Biochemist: Which surface of this RidA family protein from Actinomycetota does the antibody Fv cover?

Target: MVQPAGHYELYTTEQGWVFVSGQTGEDGDRLAPDLSAQTAQAIRNIATILEGAGASLEDVKKTTCFLANIDDFAEFNAAYARGMGTAKPARSTVGVAGLPDGALVEIEAWAFLRQ

Starting Fv: VH: EVKLEESGGGLVQPGGSMKLSCATSGFRFGLYMMDWVRQSPEKGLEWVAEIRHAFKGSATYYAESVKGRFTISRDDSKRRVYLQMNTLRAEDTGIYYCTGSPNFAVGFAYWGQGTLVTVSA VL: DVVMTQTPLSLPVSLGNQASISCRSSQSLVDSFGVIYLHWYLQKPGQSPKLLIYKASKRASGVPDRFSGSGSGTDFTLKISRVEAEDLGVYFCSQSYERPKTFGSGTKLEIK

Predicted starting complex, target first:
């Protein structure tokens, strides 16, 4: 997963909500080789963070997905669907001016835990 | 067009100090990690220092041979990289290259022309 | 530190012939994703080094297809299928798998 390198937390919680910071396709200092692998890794990073907060991908209500190149949407979308499995939150997908370290995708998530 | 232009080299006595500068253009400097690499006949190409982009806290790393004596820094608003060299030694003599890369997996993607540093009595 | 060993140190070749340069690392340069952190540079006479091949086999922008890289783990090869005069210079391999980033000693390509 991608650890914080600035003035922010990996995730925060409030009244059942879990707010997950943006995750790229990095694992430690290593970046996955292509868009599909980076999307899968970013989702695994989110799942790991959620697990630490007592949640799972099934609890995600919203994602925002940032693409280094919006022309990659079809490949991203296929990999995203595989990585999310049965979880199907609301989603925004946008192209951005750039992502650090040559990342092709970054995903942030909001999850909600009842009770 | 990508350009990296080093300056600030020259002749300096052992124990002296010198500051190198690297002016850059033609790429998205704020998203790049930057390195100094030096070259001498005795040691060939030798990595000197690295500075990460601000998204990684502009973290710095140094070769053991220069740690504590050299400081790499960057000014993203000016698209410049610097190398402050203190307590210079004869073995620091060489051509110093400014380099840039988007990440570790690409190696040193861009190189400047180099600036000569000569440490001699 | 990862030691990079190049052979040969000098490679005389006739124009139009194939050249092959070997690079060996003291440890694997492949990560858990299968990404290979081995790169090749060409330094032409009087110039700075320039990236030629990255990730062992990927040509940098503008590099002709007569240049090819191969290998994985610790053993890597750069081939030039038909040497041209513009290919003269010193070839360096390097690794960026871990710090300190390190270079081979170079292979000087010369025309017979």
């Amino acid at each position: 997963m991608v650890q914080p390198a600035g003035h922010y937390e990996l995730y925060t919680t409030e009244q059942g909500w879990v707010f997950v910071s943006g995750q790229t396709g990095e694992d430690g200092d290593r970046l996955a080789p292509d868009l599909s692998a980076q999307t899968a890794q970013a989702i695994r990073n989110i799942a790991t963070i959620l697990e630490g907060a007592g949640a799972s991908l099934e609890d995600v209500k919203k994602t925002t997905c940032f693409l280094a190149n919006i022309d990659d949407f079809a490949e991203f979308n296929a990999a995203y669907a595989r990585g999310m499995g049965t979880a199907k939150p609301a989603r925004s997908t946008v192209g951005v001016a750039g992502l650090p370290d040559g990342a092709l995708v970054e995903i942030e998530a909001w999850a909600f835990l009842r009770q | 067009e990508v350009k990296l232009e080093e300056s600030g080299g020259g002749l300096v006595q052992p124990g002296g100090s010198m500051k190198l500068s690297c002016a850059t253009s033609g790429f998205r400097f704020g998203l790049y990690m930057m390195d100094w690499v030096r070259q001498s006949p005795e040691k060939g190409l030798e990595w000197v220092a690295e500075i990460r982009h601000a998204f990684k806290g502009s973290a710095t790393y140094y070769a053991e041979s220069v740690k504590g004596r050299f400081t790499i820094s960057r000014d993203d608003s000016k698209r410049r990289v610097y190398l402050q060299m203190n307590t210079l030694r004869a073995e620091d003599t060489g051509i110093y290259y400014c380099t840039g890369s988007p990440n570790f997996a690409v190696g040193f993607a861009y190189w400047g022309q180099g600036t000569l540093v000569t440490v001699s009595a | 530190d990862v030691v990079m060993t190049q052979t040969p140190l000098s490679l005389p070749v006739s124009l139009g012939n194939q050249a092959s340069i070997s690079c060996r690392s003291s440890q694997s340069l492949v990560d858990s994703f299968g990404v290979i952190y081995l790169h090749w540079y060409l330094q032409k006479p009087g110039q700075s080094p320039k990236l030629l091949i990255y990730k062992a086999s990927k040509r940098a922008s503008g590099v002709p297809d007569r240049f090819s890289g191969s290998g994985s783990g610790t053993d890597f090869t750069l081939k030039i299928s038909r040497v041209e005069a513009e290919d003269l210079g010193v070839y360096f391999c390097s690794q960026s798998y871990e710090r300190p980033k390190t270079f081979g000693s170079g292979t000087k390509l010369e025309i017979k």

Structural biologist: Mainly two loop stretches. Numbering each chain sequentially, VH meets target A97 to D101, plus E26, while VL covers D27 to P33 and the helical Q41. Every structure and outcome here is a computed prediction, not a laboratory measurement.

Biochemist: Which binds more tightly, the VL Y97N variant or our starting baseline?

Structural biologist: Neither; the predictions look equivalent. Asparagine keeps the backbone hydrogen bond to target R30 and replaces the ring's packing with another hydrogen bond, while VH F104 gains contact with R30. The trade seems even, so tyrosine stays.

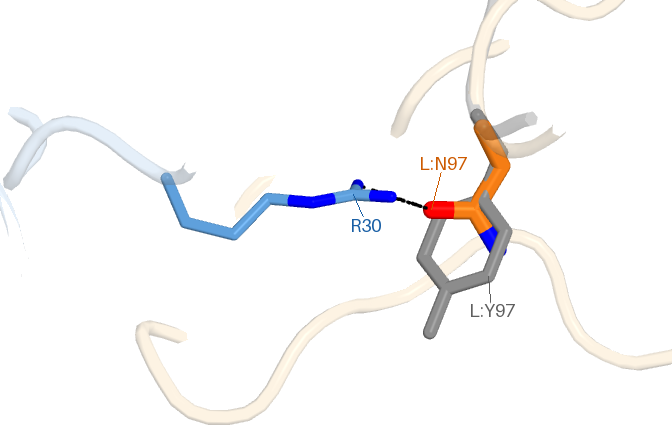
VL Y97N beside target R30, with the old side chain gray, the new one orange and target residues blue. Each close-up shows one of several predicted models, with close polar atoms joined by dashes; the text follows the consensus of the predictions, so the two can differ.

Biochemist: Any binding benefit from VH H53F with VL Y37F?

Structural biologist: None; the pair is a predicted liability. Phenylalanine at VH 53 still touches target D101, but loses histidine's hydrogen bonds to it and the contact with P100. VL F37 still meets R30. The lost bonds are a plausible cause, though neither swap is isolated.

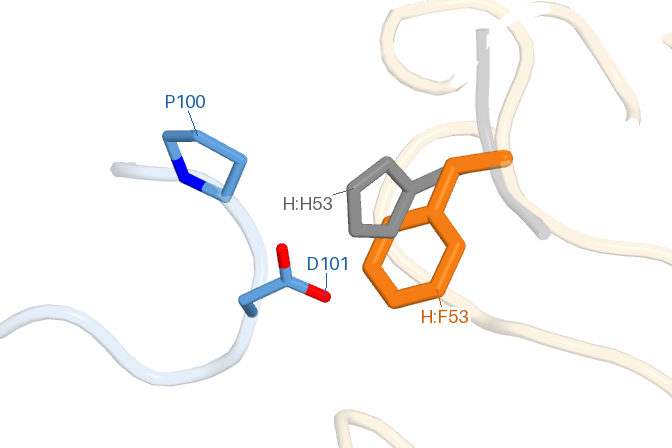
VH H53F near target P100 and D101.

Biochemist: VL F33M with VL V35F would impair recognition. True?

Structural biologist: True, severely: the prediction finds no reliable placement. In the baseline, F33 lies against target D27, R30 to P33 and Q41, and V35 against P33. Flexible methionine may replace that flat ring poorly, or the bulkier F35 may crowd it.

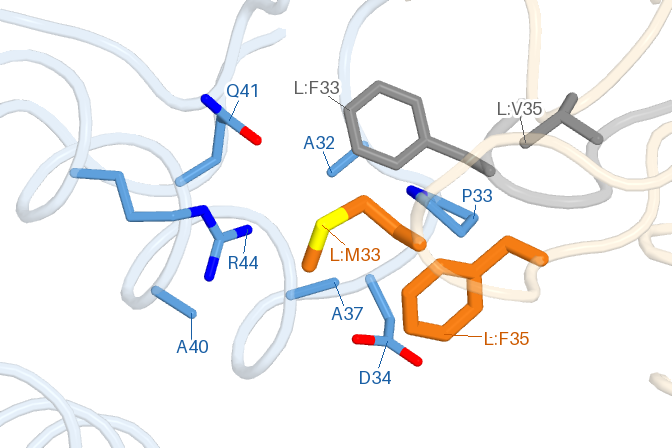
VL F33M and V35F near target A32, P33 and Q41.

Biochemist: How does VL D31L with VL Y37F compare with the baseline?

Structural biologist: The baseline is predicted to bind far better, and the variant's pose is uncertain. Both original residues touch target R30. Leucine removes a negative charge beside that arginine and phenylalanine removes a hydroxyl, so either loss could matter.

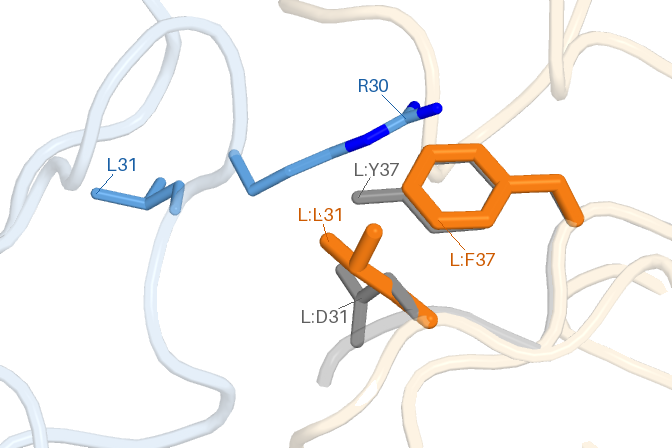
VL D31L and Y37F, laid onto the earlier design's pose, near target R30 and L31.

Biochemist: Does binding gain from VH S101G with VH P102E?

Structural biologist: Yes, a predicted benefit, making this the baseline. VH 101 has no stable contact either way, and VH 102 only grazes target D101 and G102. Elsewhere, VH R52 gains a salt bridge to target D29, which VH F104 now touches. VH H53 loses P100 and its bond to D101's backbone, and VH K56 its bridge to D101. Adding glycine and removing proline may let CDR-H3 settle differently.

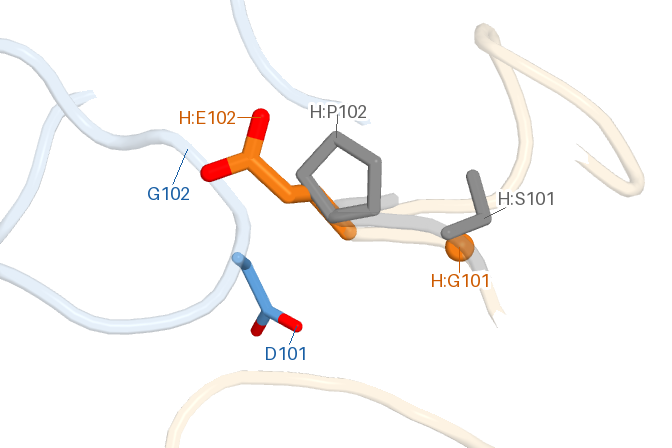
VH S101G and P102E near target D101 and G102.

Biochemist: Would VH R28Q with VL E98D hurt recognition?

Structural biologist: No, predicted recognition stays steady. Glutamine preserves arginine's hydrogen bond to the target A97 backbone, which needs no charge. VL 98 goes from no stable contact to brushing R30, and VH H53 regains P100. The baseline stands.

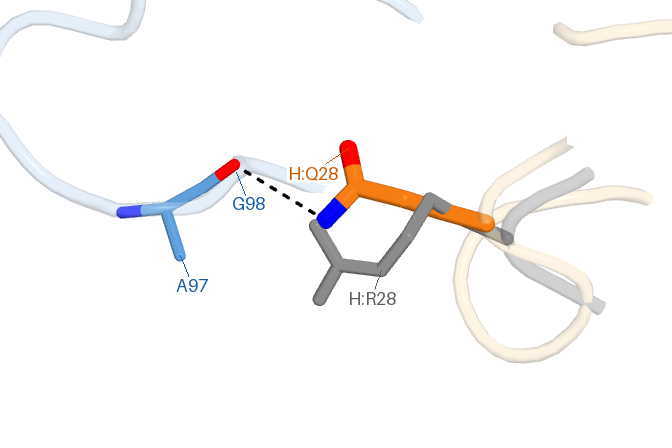
VH R28Q near target A97 and G98.

Biochemist: Which is tighter, the baseline or VH L31E with VL D31S?

Structural biologist: The baseline, by a wide predicted margin; the variant cannot be placed with confidence. VH L31 lightly touches target G98 to D101, a mostly nonpolar stretch ending in an acid, where glutamate may be unwelcome. Serine also removes the VL charge beside R30. Their effects cannot be separated.

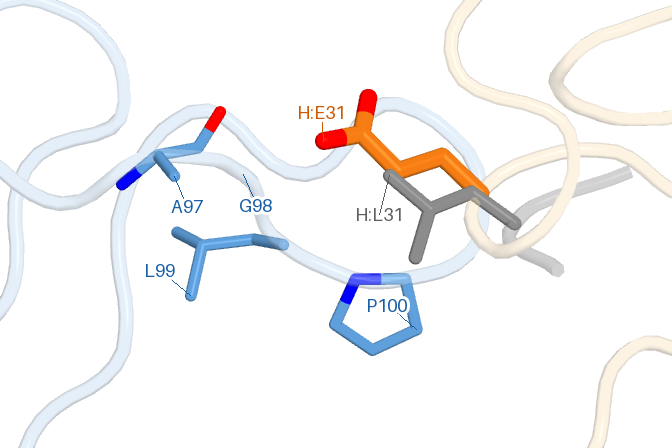
VH L31E near target A97 to P100.

Biochemist: Any benefit from VH E102N with VL Y37W?

Structural biologist: No predicted benefit, no harm. Asparagine loses the faint contact with target D101 and G102, while tryptophan meets R30 as tyrosine does, suggesting room for a larger ring. VH L31 gains contacts with L99, P100 and D101, yet the baseline stays.

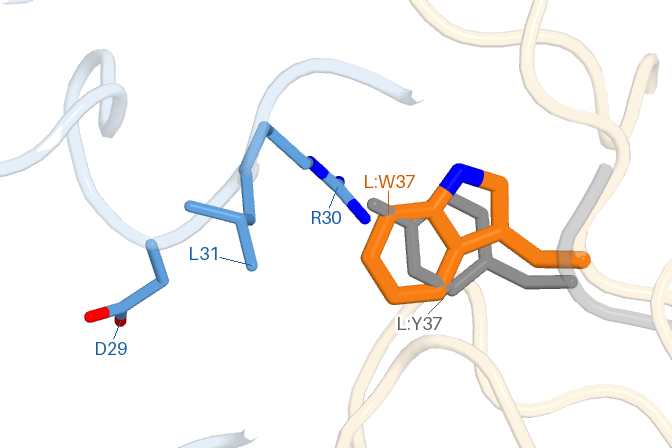
VL Y37W near target D29, R30 and L31.

Biochemist: VH H53N would impair recognition. True?

Structural biologist: Not true; predicted recognition improves, and this becomes the baseline. Asparagine keeps the hydrogen bond to target D101 without histidine's packing. VH K56 recovers its bridge to D101 and VH L31 gains L99, though VH N103 stops pressing against D101. A smaller hydrogen-bond donor may leave its neighbours more room.

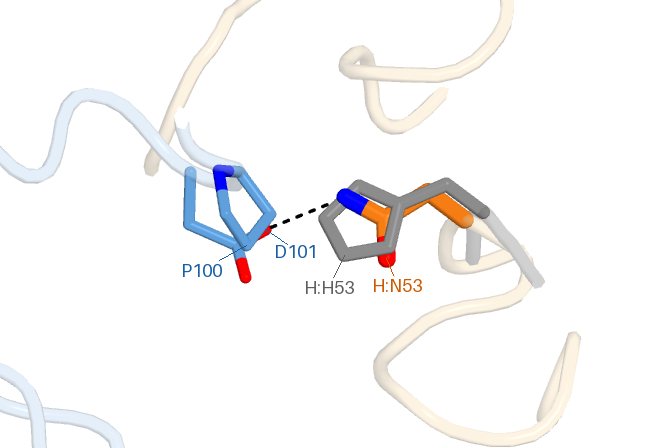
VH H53N near target P100 and D101.

Biochemist: Compare VH R28Q plus VH V106T with the baseline. Which wins?

Structural biologist: The variant is predicted to bind better, so both swaps carry forward. Q28 keeps the bond to target A97, VH 106 has no stable contact before or after, and VH L31 gains a backbone-to-backbone hydrogen bond with D101. The effect may be indirect, and neither swap can claim it alone.

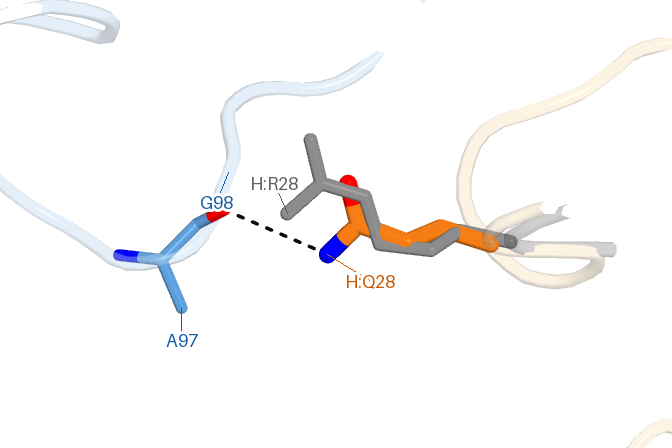
VH R28Q beside target A97 and G98.

Biochemist: Do VL F33L and VL Y97E help binding?

Structural biologist: No, together they are a predicted liability. Leucine retains target R30 and A32 but loses D27, L31, P33 and Q41, and VL D31 loses R30. E97 keeps its backbone bond to R30 and trades packing for a salt bridge, while VH K56 gains a bridge to D29. These apparently fail to offset the lost packing.

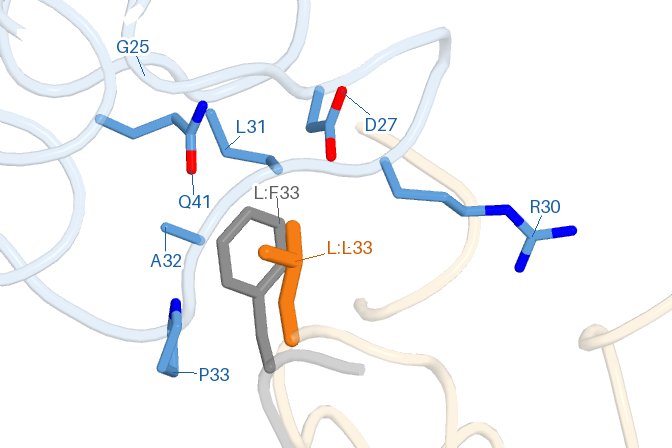
VL F33L near target D27, R30 to P33 and Q41.

Biochemist: VH L31Q with VL F33L would weaken recognition. Is that so?

Structural biologist: Yes, greatly, in the prediction. VL L33 again reaches only target R30 and A32. VH Q31 merely skims the loop, losing leucine's close fit against G98 to P100 and its backbone bond to D101. VH R52 also loses its bridge to D101. Both chains seem to lose grip at once.

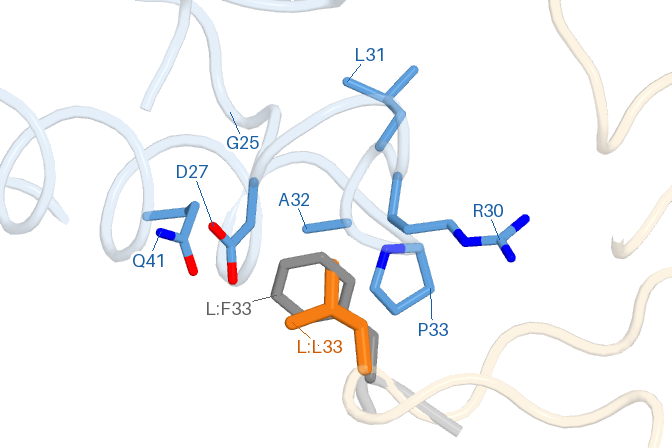
VL F33L beside target D27, R30 to P33 and Q41.

Biochemist: Which binds more tightly, VH E102K or the baseline?

Structural biologist: Neither, as modelled. Both side chains rest against target G102. Reversing the charge changes little, suggesting that charge is unimportant here. Glutamate stays.

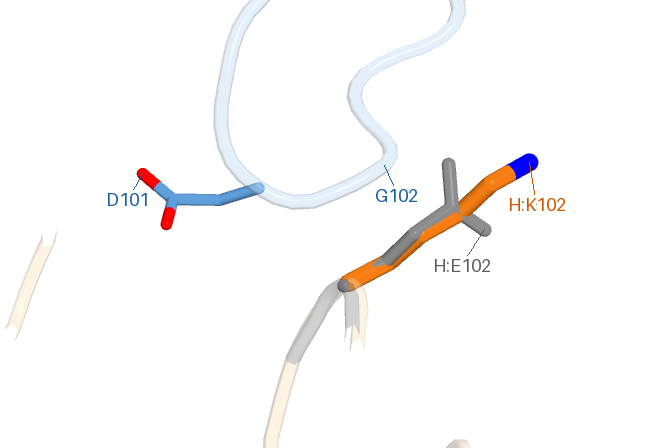
VH E102K near target D101 and G102.

Biochemist: Any binding benefit from VH L31V?

Structural biologist: None; predicted binding worsens. Valine keeps target P100 and the backbone bond to D101 but loses G98 and L99, and VH Q28 loses its bond to A97. Being nonpolar seems insufficient without leucine's reach.

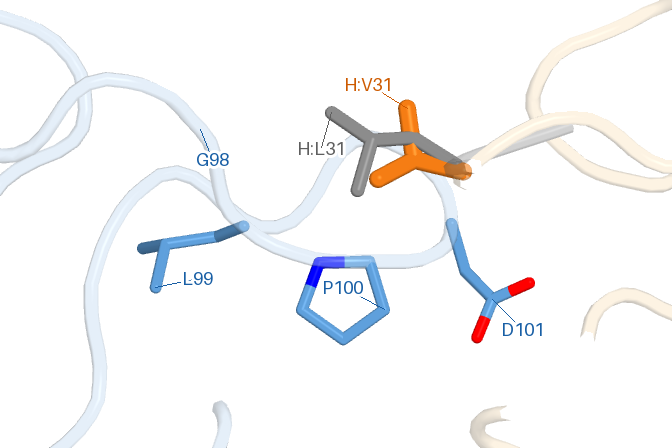
VH L31V near target G98 to D101.

Biochemist: Which design is best overall?

Structural biologist: The one carrying VH R28Q, H53N, S101G, P102E and V106T, with VL unchanged. It is predicted to bind far better than the start, with a confidently modelled interface.

Final Fv: VH: EVKLEESGGGLVQPGGSMKLSCATSGFQFGLYMMDWVRQSPEKGLEWVAEIRNAFKGSATYYAESVKGRFTISRDDSKRRVYLQMNTLRAEDTGIYYCTGGENFATGFAYWGQGTLVTVSA VL: DVVMTQTPLSLPVSLGNQASISCRSSQSLVDSFGVIYLHWYLQKPGQSPKLLIYKASKRASGVPDRFSGSGSGTDFTLKISRVEAEDLGVYFCSQSYERPKTFGSGTKLEIK

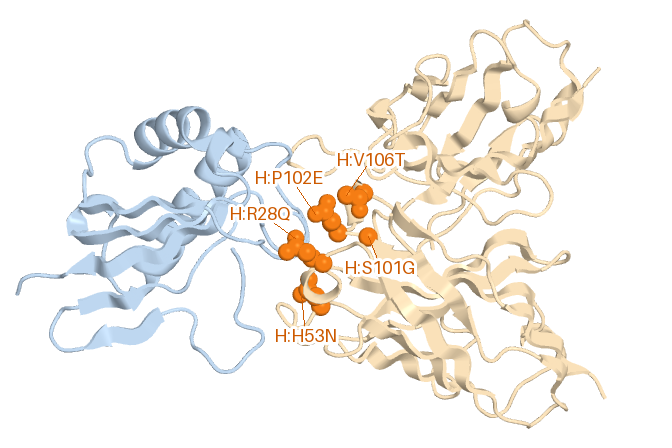
The whole final complex, target pale blue and binder pale orange, with side chains that differ from the start as orange spheres.

Biochemist: So what does this target want from a binder?

Structural biologist: The predictions favor nonpolar contact with both loops: leucine at VH 31 along target G98 to P100, VH F55 against P100, and phenylalanine at VL 33 across R30 to P33 and Q41. Around target D101 they favor hydrogen-bond donors, VH N53 and N103, and positive charges, VH R52 and K56, which also reach D29 and E26 respectively. VH Q28 suffices for the A97 backbone, and VL D31, Y37 and Y97 surround R30.

VH 102 and VL 97 appear tolerant. Avoid shortening VH L31. On the evidence of paired swaps only, also avoid making it polar, replacing the VL F33 ring, removing the VL D31 acid, or putting a side chain that cannot hydrogen-bond at VH 53.